# An antibody Fv against ribosomal protein uS15

The target is small ribosomal subunit protein uS15 from Ureaplasma urealyticum serovar 10.

Target sequence: MAVSKQQKHDLTVKFGGSASNTGKTEVQVAILSAEIDSLTTHMIENKKDKASKRGLYKKVAQRKKLLSYLQRVDIERYRALIKELNLRG

Starting Fv, with heavy (H:) and light (L:) chains each numbered sequentially: VH: EVKLVESGGGLVKPGGSLKLSCAASGFTFSNYLMSWVRQTPEKRLEWVVSITPKGNTHYLDSVKGRFTVSRDNARNILYLQMTSLRSEDTAMYFCARFNIYETEGPWGYDVWGAGTSVTVSS VL: DVLMTQTPLSLPVSLGDQASISCRSSQTVDESGILTTVDWFLQKPGQSPKLLIYKVSNRASGVPDRFSGSGSGTDFTLKISRVEAEDLGVYYCFQWSPDSSTFGGGTKLEIK

Predicted complex (target, then binder):
């Protein structure tokens, strides 16, 4: 249901190059994407859970801000991340 | 290879019953929302019913009470039990997988079977 | 329920032409895009529908870049920059949400 501590660790290593690189934009986007997938699965099963719906849309907005920032400051990192996560541009 | 194969279609009289099956392979069936979509002789596409991984269902209003969807996650089979069939139920019935995992490819009905034909006629 | 109105019903073209197909929803489609989508399908004769465009503008795997989708709110468009013979068939727009799954009436793309 929620993204586990181990899953966050694995994403931090994959996108940050080390377990300590939790602040890197790509790491934050990857963790948010996993959380969004988890909440989307929850919402398909629980259509009337308004609190979880609000939480899902908040995470989508947070990810959008991070992606917009990355696109502005480093277009090549942005393109690589979009491709790796199979996100729409 | 991701594959969906429908069966169980046929000719039936109004008021009759029919059970459709869809055999799934090449993916983790139990993780996916599955749906039946039908195509009328006029070529209109109409969503009929969905069933979630946990078994929650949602039906087209005109089939509620007459159609029952179910899934066997151990055998990777989706079913549609149809009863009280009407001429308006005549269609090609497709089994479709709905991908909800944004990070894994195309969101939506990304895999369809070839369909099984149902004809309801006097 | 959301109604999807698709125009034109028939679109005769010459090979190499640009084609444009319109779809209008009866309710605003949420542009955040996570729990809602507008998709396009192509159905070639004798085949099942094939996902062409998802979430308004994203091409599905293997779809040529001559296909593009756009739109927001209630108005959505599919464009084909140069029609090829393999593009002929019936195109359907489709709206999905947890509460609604509705296809447009279809547009037959055919040689004039």
């Amino acid at each position: 249901m929620a993204v586990s501590k181990q899953q966050k660790h694995d994403l931090t290593v994959k996108f940050g190059g080390s377990a300590s690189n939790t602040g890197k934009t790509e790491v934050q986007v990857a963790i948010l994407s996993a959380e969004i997938d988890s909440l989307t699965t929850h919402m398909i099963e629980n259509k009337k859970d308004k609190a979880s719906k609000r939480g899902l849309y908040k995470k989508v907005a947070q990810r959008k801000k991070l992606l917009s920032y990355l696109q502005r400051v480093d277009i090549e990192r942005y393109r690589a991340l979009i491709k790796e996560l199979n996100l729409r541009g | 290879e991701v594959k969906l194969v429908e069966s169980g279609g046929g000719l039936v009289k109004p008021g009759g019953s029919l059970k459709l099956s869809c055999a799934a392979s090449g993916f983790t069936f139990s993780n996916y929302l599955m749906s039946w979509v039908r195509q009328t002789p006029e070529k209109r596409l109409e969503w009929v019913v969905s069933i979630t991984p946990k078994g929650n269902t949602h039906y087209l209003d005109s089939v509620k009470g007459r159609f029952t969807v179910s899934r066997d996650n151990a055998r990777n089979i989706l079913y549609l039990q149809m009863t009280s069939l009407r001429s308006e139920d005549t269609a090609m019935y497709f089994c479709a997988r709905f991908n909800i995992y944004e990070t894994e490819g195309p969101w939506g009905y990304d895999v369809w079977g070839a369909g099984t034909s149902v004809t309801v006629s006097s | 329920d959301v109604l999807m109105t698709q125009t034109p019903l028939s679109l005769p073209v010459s090979l190499g032409d640009q084609a444009s197909i319109s779809c209008r929803s009866s309710q605003t489609v949420d542009e955040s895009g996570i729990l809602t989508t507008v998709d396009w399908f192509l159905q070639k004769p004798g085949q099942s529908p094939k996902l062409l465009i998802y979430k308004v503008s994203n091409r599905a795997s293997g779809v040529p870049d001559r296909f593009s989708g756009s739109g927001s709110g209630t108005d959505f468009t599919l464009k084909i920059s140069r029609v090829e013979a393999e593009d002929l068939g019936v195109y359907y727009c489709f709206q999905w949400s947890p509460d609604s799954s509705t296809f447009g009436g279809g547009t037959k793309l055919e040689i004039k």

All structures and binding outcomes described here are computed predictions, and none has been measured in an assay.

## The heavy-chain loops and the target helix

The first variant combines H:Ile100Pro in CDR-H3 with L:Gly33Ala in CDR-L1. H:Ile100 rests against Thr41 and Ile44 of the target (whose residues carry no prefix), while L:Gly33 has no stable contact. With both mutations present, the binder's hold is predicted to tighten. The proline retains Thr41, H:Phe98 now meets Ile44, and H:Tyr101 settles against Asp37 and Thr41. Proline restricts the backbone and may organize the loop so that its aromatic neighbours engage, although a contribution from the alanine, which still lacks a partner, cannot be excluded. This variant becomes the parent sequence.

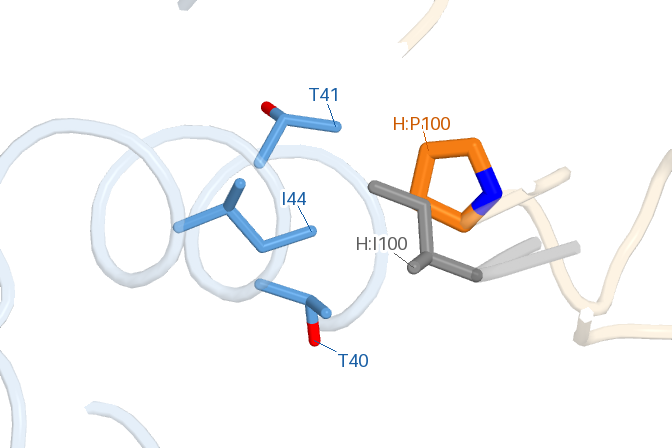
H:Ile100Pro beside Thr40, Thr41 and Ile44, with the old side chain in gray, the new one in orange and target residues in blue. Here and below, any dashes link polar atoms that lie close in one sampled model; the discussion ignores those that don't recur across predictions.

The next variant carries H:Thr52Leu and H:Asn56Lys in CDR-H2, together with H:Pro100Leu. In the parent, H:Thr52 and H:Asn56 hydrogen bond to Glu45, and H:Pro100 lies against Thr41. The predicted interaction suffers severely. H:Leu52 touches Ile44 and Glu45 but cannot replace the hydroxyl, and H:Lys56 only grazes Glu45 despite its complementary charge. H:Leu100 shifts to Ile44, while H:Phe98 loses Ile44 and H:Tyr101 loses Thr41. Both the missing hydrogen bonds and the disturbed loop are plausible causes.

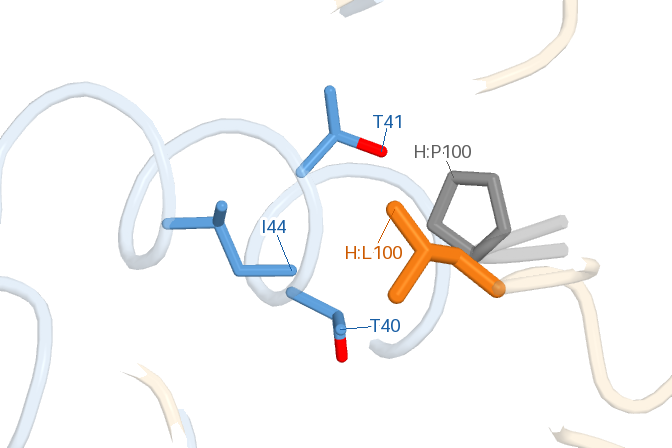
H:Pro100Leu with target residues Thr40, Thr41 and Ile44.

H:Pro100Leu is then paired with L:Pro98Ser in CDR-L3, exchanging the proline on Thr41 and another that has no persistent contact in the parent. The model shows a regression from the parent sequence. L:Ser98 reaches Lys47 and forms a backbone hydrogen bond, and H:Leu100 touches Thr40 and Ile44. However, H:Phe98 again leaves Ile44, and L:Asp30 loses Tyr57. The leucine may be displacing a useful neighbour, but the two mutations are not separated here.

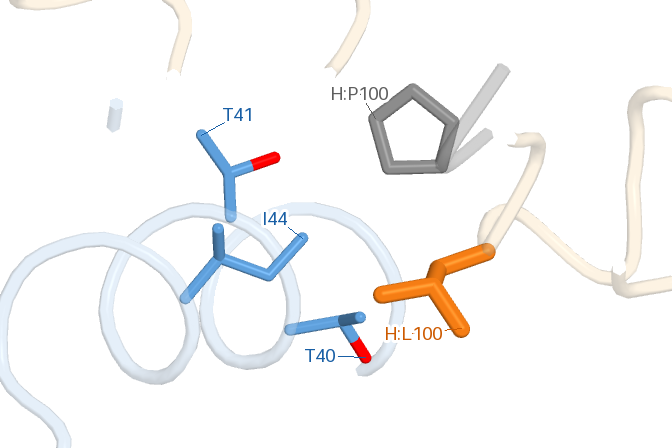
H:Pro100Leu shown against Thr40, Thr41 and Ile44.

Another variant brings together H:Asn56Arg, H:Thr103Met and L:Pro98Asp. H:Asn56 bonds to the side chain and backbone of Glu45, H:Thr103 touches Ser33 and bonds to Asp37, and L:Pro98 is unengaged. The computed verdict is a roughly equivalent binder, and the parent is retained. The arginine and methionine keep the hydrogen bonds that involve backbone atoms but lose the others. New packing, of H:Met103 on Ala34 and L:Asp98 on Lys47, may offset those losses.

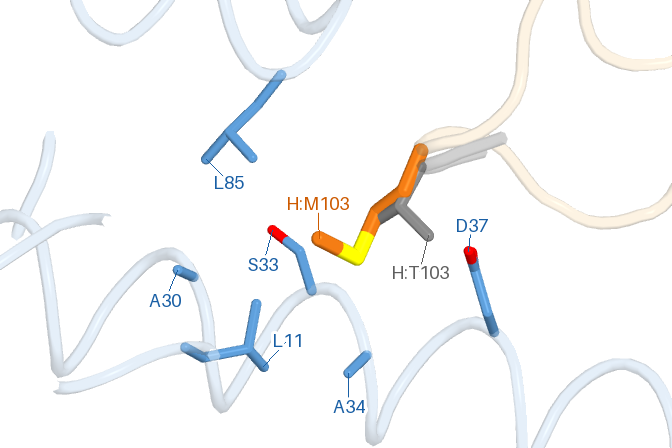
H:Thr103Met among Leu11, Ala30, Ser33, Ala34, Asp37 and Leu85.

## The light-chain loops and neighbouring positions

L:Pro98Leu is tested alone, replacing the same unengaged CDR-L3 proline. Predicted affinity improves. The leucine lies against Met43, Ile44 and Lys47, where a branched hydrocarbon can cover two hydrophobic side chains and, presumably, the aliphatic stem of the lysine. Serine and aspartate at this position reached only Lys47, which suggests that the added nonpolar packing is responsible. This variant is the new parent.

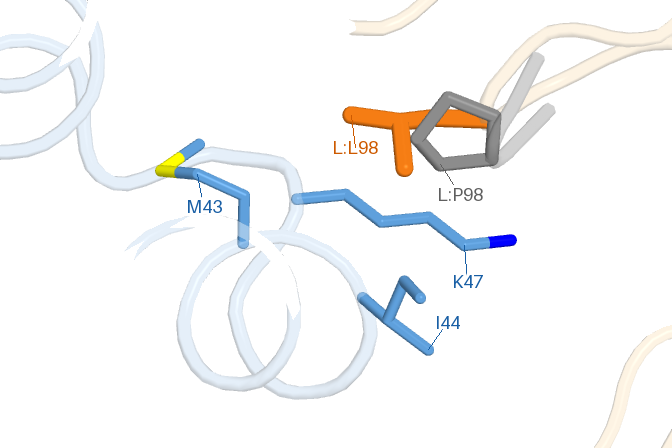
L:Pro98Leu beside Met43, Ile44 and Lys47.

The following variant adds H:Asn31Asp in CDR-H1 to two reversions, L:Ala33Gly and L:Leu98Pro. H:Asn31 has no stable contact, L:Ala33 only brushes Tyr57, and L:Leu98 covers Met43, Ile44 and Lys47. With these changes, the modelled hold loosens sharply. The proline keeps only Ile44, and neither H:Asp31 nor L:Gly33 engages the target. The backbone hydrogen bonds from H:Glu102 and H:Gly105 to Asn86 also disappear. Removing the leucine probably explains part of the decline, though the other mutations may add to it.

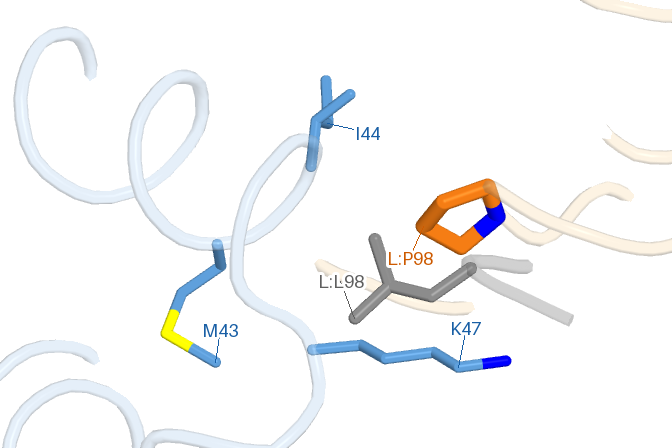
L:Leu98Pro with Met43, Ile44 and Lys47.

H:Pro53Leu, H:Trp107Tyr and L:Ser32Phe alter CDR-H2, CDR-H3 and CDR-L1 together. H:Pro53 is in marginal contact with Glu45, as H:Trp107 is with Thr40, and L:Ser32 has no steady partner. The predicted interaction benefits. H:Leu53 forms a backbone hydrogen bond to Glu45, plausibly using the amide hydrogen that proline lacks, and H:Tyr107 rests on Thr40. L:Phe32 spreads across Tyr57, Val60 and Ala61, a largely nonpolar helical surface suited to an aromatic ring.

Nearby, L:Glu31 gains a salt bridge to Lys64, while L:Ile34 leaves Leu56 and Val60, L:Lys55 approaches the like-charged Arg63, and H:Asn56 loses its bond to the Glu45 backbone. No single mutation can be credited, and all three pass into the parent sequence.

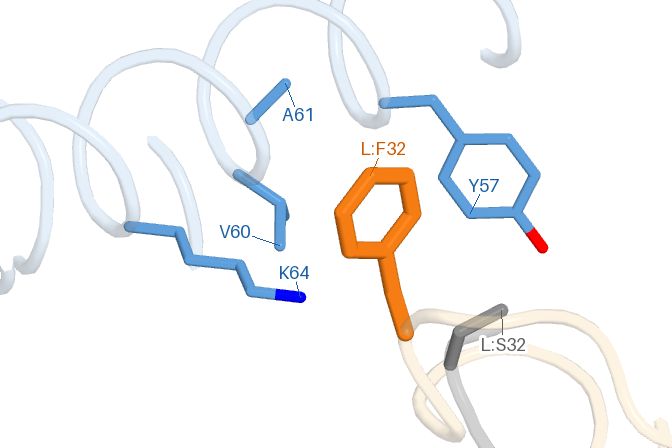
L:Ser32Phe beside Tyr57, Val60, Ala61 and Lys64.

## CDR-H3 and the margins of the interface

H:Pro100Gly is combined with L:Asp30Ser and the framework mutation L:Tyr54Val. The proline now contacts both Thr41 and Ile44, L:Asp30 packs against and hydrogen bonds to Tyr57, and L:Tyr54 skims Asn86. The prediction is a large regression from the parent. The model cannot place this variant with confidence, so its contacts are unknown. Glycine may make CDR-H3 too flexible, but that inference is tentative because all three side chains shrink at once.

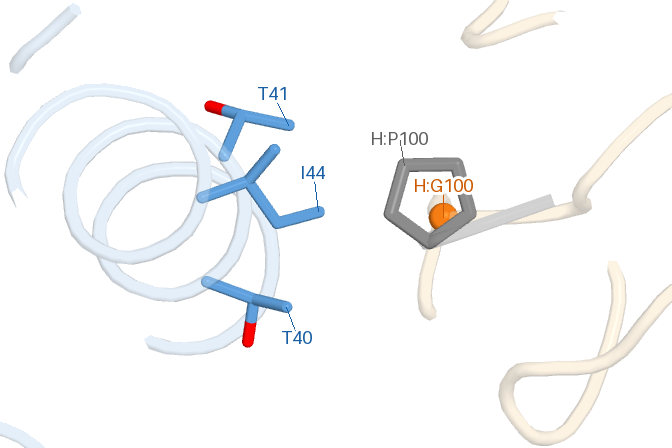
H:Pro100Gly near Thr40, Thr41 and Ile44, with the variant superimposed on the parent's pose.

H:Pro100Leu is next examined by itself, again replacing the ring on Thr41 and Ile44. The computed verdict is a greatly impaired binder. Leucine keeps only Ile44, H:Tyr101 loses Thr41, and the backbone bonds of H:Glu102 and H:Gly105 to Asn86 are lost. Because the effects extend along CDR-H3, proline appears to set the shape of the loop, a role that a larger hydrophobic residue does not fill. This reading agrees with the isoleucine and glycine results.

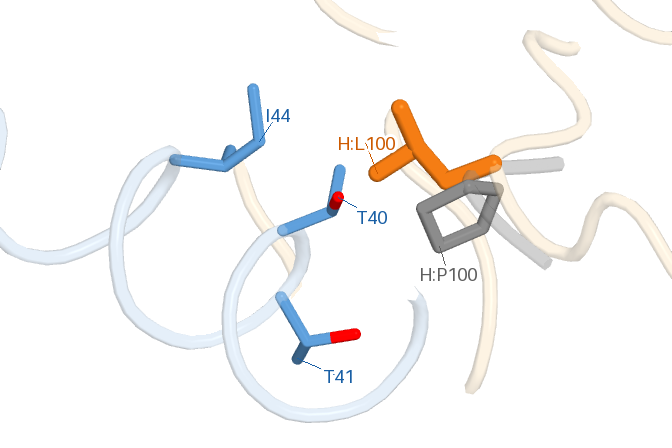
The single mutation H:Pro100Leu beside Thr40, Thr41 and Ile44.

L:Val56Ile changes a CDR-L2 residue with no stable target contact. Predicted affinity is essentially maintained. The isoleucine is equally uninvolved, so its extra methylene presumably has nothing on the target to cover. The parent keeps valine.

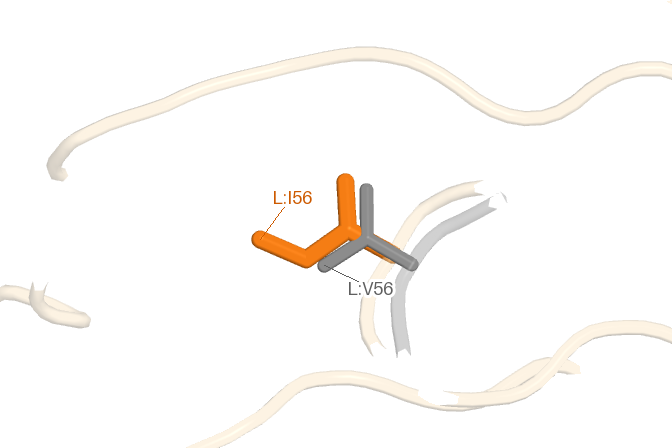
L:Val56Ile, with no target residue near enough to be drawn.

H:Glu104Ile replaces a CDR-H3 acid that only brushes Asn86. With isoleucine present, the hold is expected to stay about the same. The contact remains marginal, although H:Thr103 gains packing against Ser33. Neither charge nor hydrophobicity seems to matter much here, and the mutation is not kept.

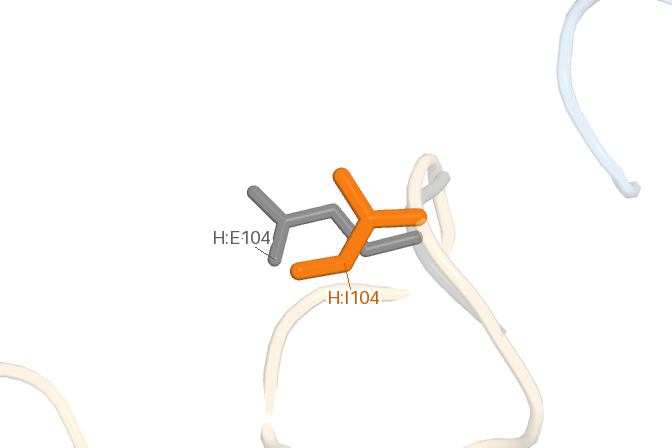
H:Glu104Ile, with no target residue within drawing range.

L:Glu31Asn neutralizes the CDR-L1 residue that forms a salt bridge with Lys64. The modelled interaction is largely unaffected. Asparagine makes no lasting contact, so the bridge appears dispensable, perhaps because solvating the two charges is nearly as favourable as pairing them. The parent is unchanged.

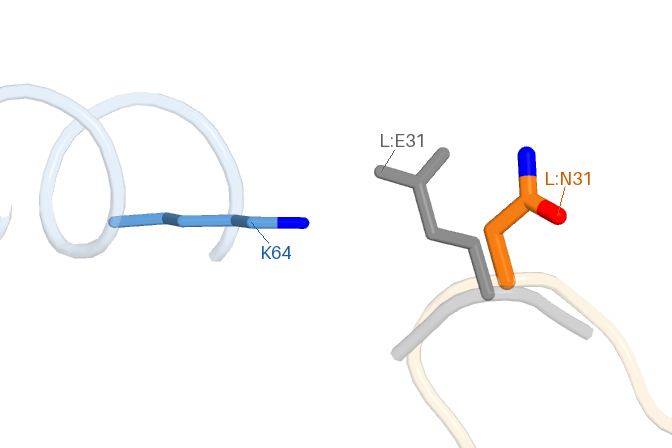
L:Glu31Asn and target residue Lys64.

## The aromatic contacts and the Glu45 and Asp37 sites

H:Phe98Tyr and L:Phe32Leu replace the rings that lie on Ile44 and on Tyr57, Val60 and Ala61, respectively. The model registers a regression from the parent. H:Tyr98 no longer contacts the target, and L:Leu32 keeps Tyr57 and Val60 but misses Ala61. The Lys64 salt bridge also goes, but the preceding variant makes reduced nonpolar packing the likelier cause. Either mutation could be responsible.

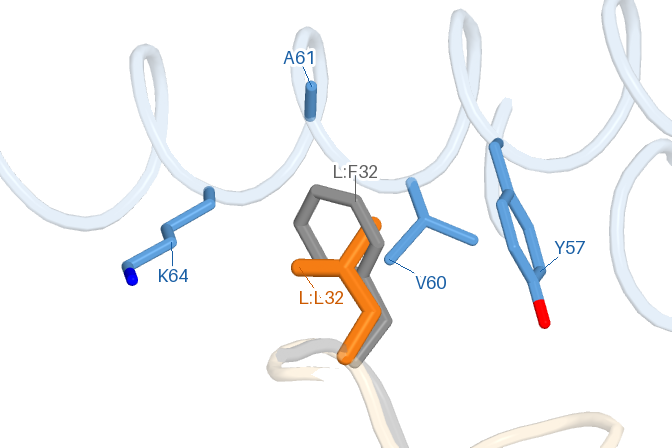
L:Phe32Leu with Tyr57, Val60, Ala61 and Lys64.

H:Leu53Lys changes a CDR-H2 residue whose backbone bonds to Glu45. The predicted verdict is a much poorer binder. That bond survives, but the lysine forms no salt bridge. Elsewhere, H:Tyr101 loses Thr41, L:Ile34 loses Tyr57, and L:Asp99 parts from Lys47. These scattered losses suggest a shifted pose, which the local contacts do not explain.

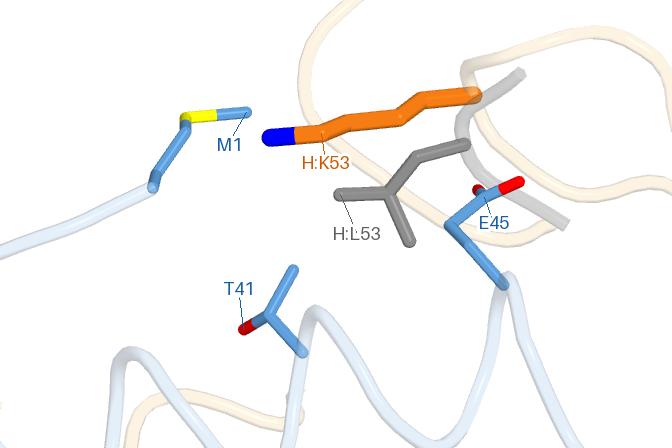
H:Leu53Lys near Met1, Thr41 and Glu45.

H:Phe98Leu, H:Glu102His and L:Asp99Glu are introduced together. H:Phe98 touches Ile44, and L:Asp99 forms a salt bridge with Lys47. H:Glu102 pairs with Arg63 and makes backbone bonds to Asp37 and Asn86, though its charge lies close to that of Asp37. Predicted affinity worsens greatly. H:Leu98 makes no stable contact, H:His102 only grazes Asp37, and L:Glu99 scarcely reaches Lys47. H:Thr52, H:Pro100 and H:Tyr101 also lose packing, which a few gains, including L:Phe32 on Lys64, do not offset. The loss of both salt bridges and the loosening of CDR-H3 probably contribute, in unknown proportions.

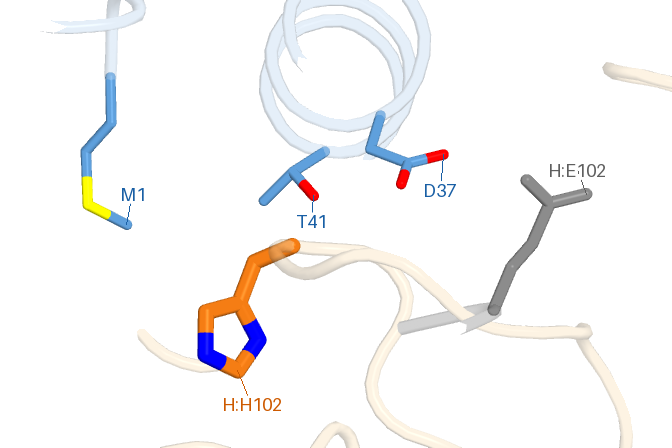
H:Glu102His near Met1, Asp37 and Thr41, with the parent binder superimposed on the variant's pose.

## The assembled interface

The best design carries H:Pro53Leu, H:Ile100Pro, H:Trp107Tyr, L:Ser32Phe, L:Gly33Ala and L:Pro98Leu. It is predicted to bind far better than the starting Fv, and its interface is modelled with confidence.

Final sequence: VH: EVKLVESGGGLVKPGGSLKLSCAASGFTFSNYLMSWVRQTPEKRLEWVVSITLKGNTHYLDSVKGRFTVSRDNARNILYLQMTSLRSEDTAMYFCARFNPYETEGPYGYDVWGAGTSVTVSS VL: DVLMTQTPLSLPVSLGDQASISCRSSQTVDEFAILTTVDWFLQKPGQSPKLLIYKVSNRASGVPDRFSGSGSGTDFTLKISRVEAEDLGVYYCFQWSLDSSTFGGGTKLEIK

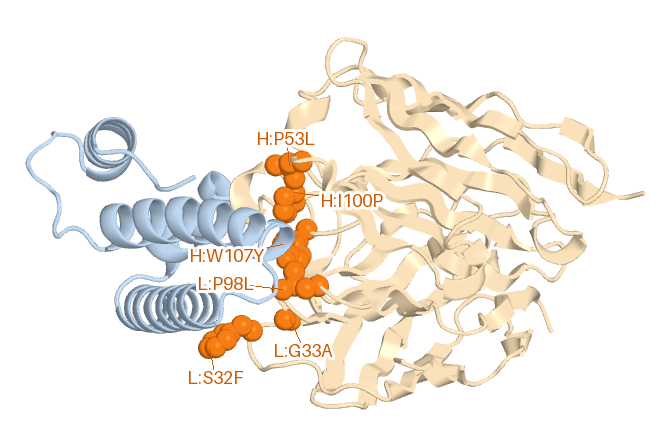
The final complex, with the target in pale blue, the binder in pale orange and side chains that differ from the start as orange spheres.

The predictions favour nonpolar coverage of two helical surfaces. Around Thr41, Met43 and Ile44, they favour proline at H:100 and leucine at L:98, each supported by a single-mutation comparison, alongside H:Phe98, H:Tyr101 and L:Trp96. Around Tyr57, they favour phenylalanine at L:32 next to L:Leu35, although the evidence for that ring comes from combined mutations.

The favoured polar arrangement places short hydrogen-bonding side chains at H:52 and H:56 against Glu45, glutamate at H:102 against Arg63, and aspartate at L:99 against Lys47 and at L:30 against Tyr57. None of these is tested in isolation. The substitutions tried at L:31, L:56 and H:104 make little predicted difference. The models argue against leucine and, less certainly, glycine at H:100, against lysine in place of H:Leu53, and against changes that pull CDR-H3 away from Thr41, Ile44 and Asn86.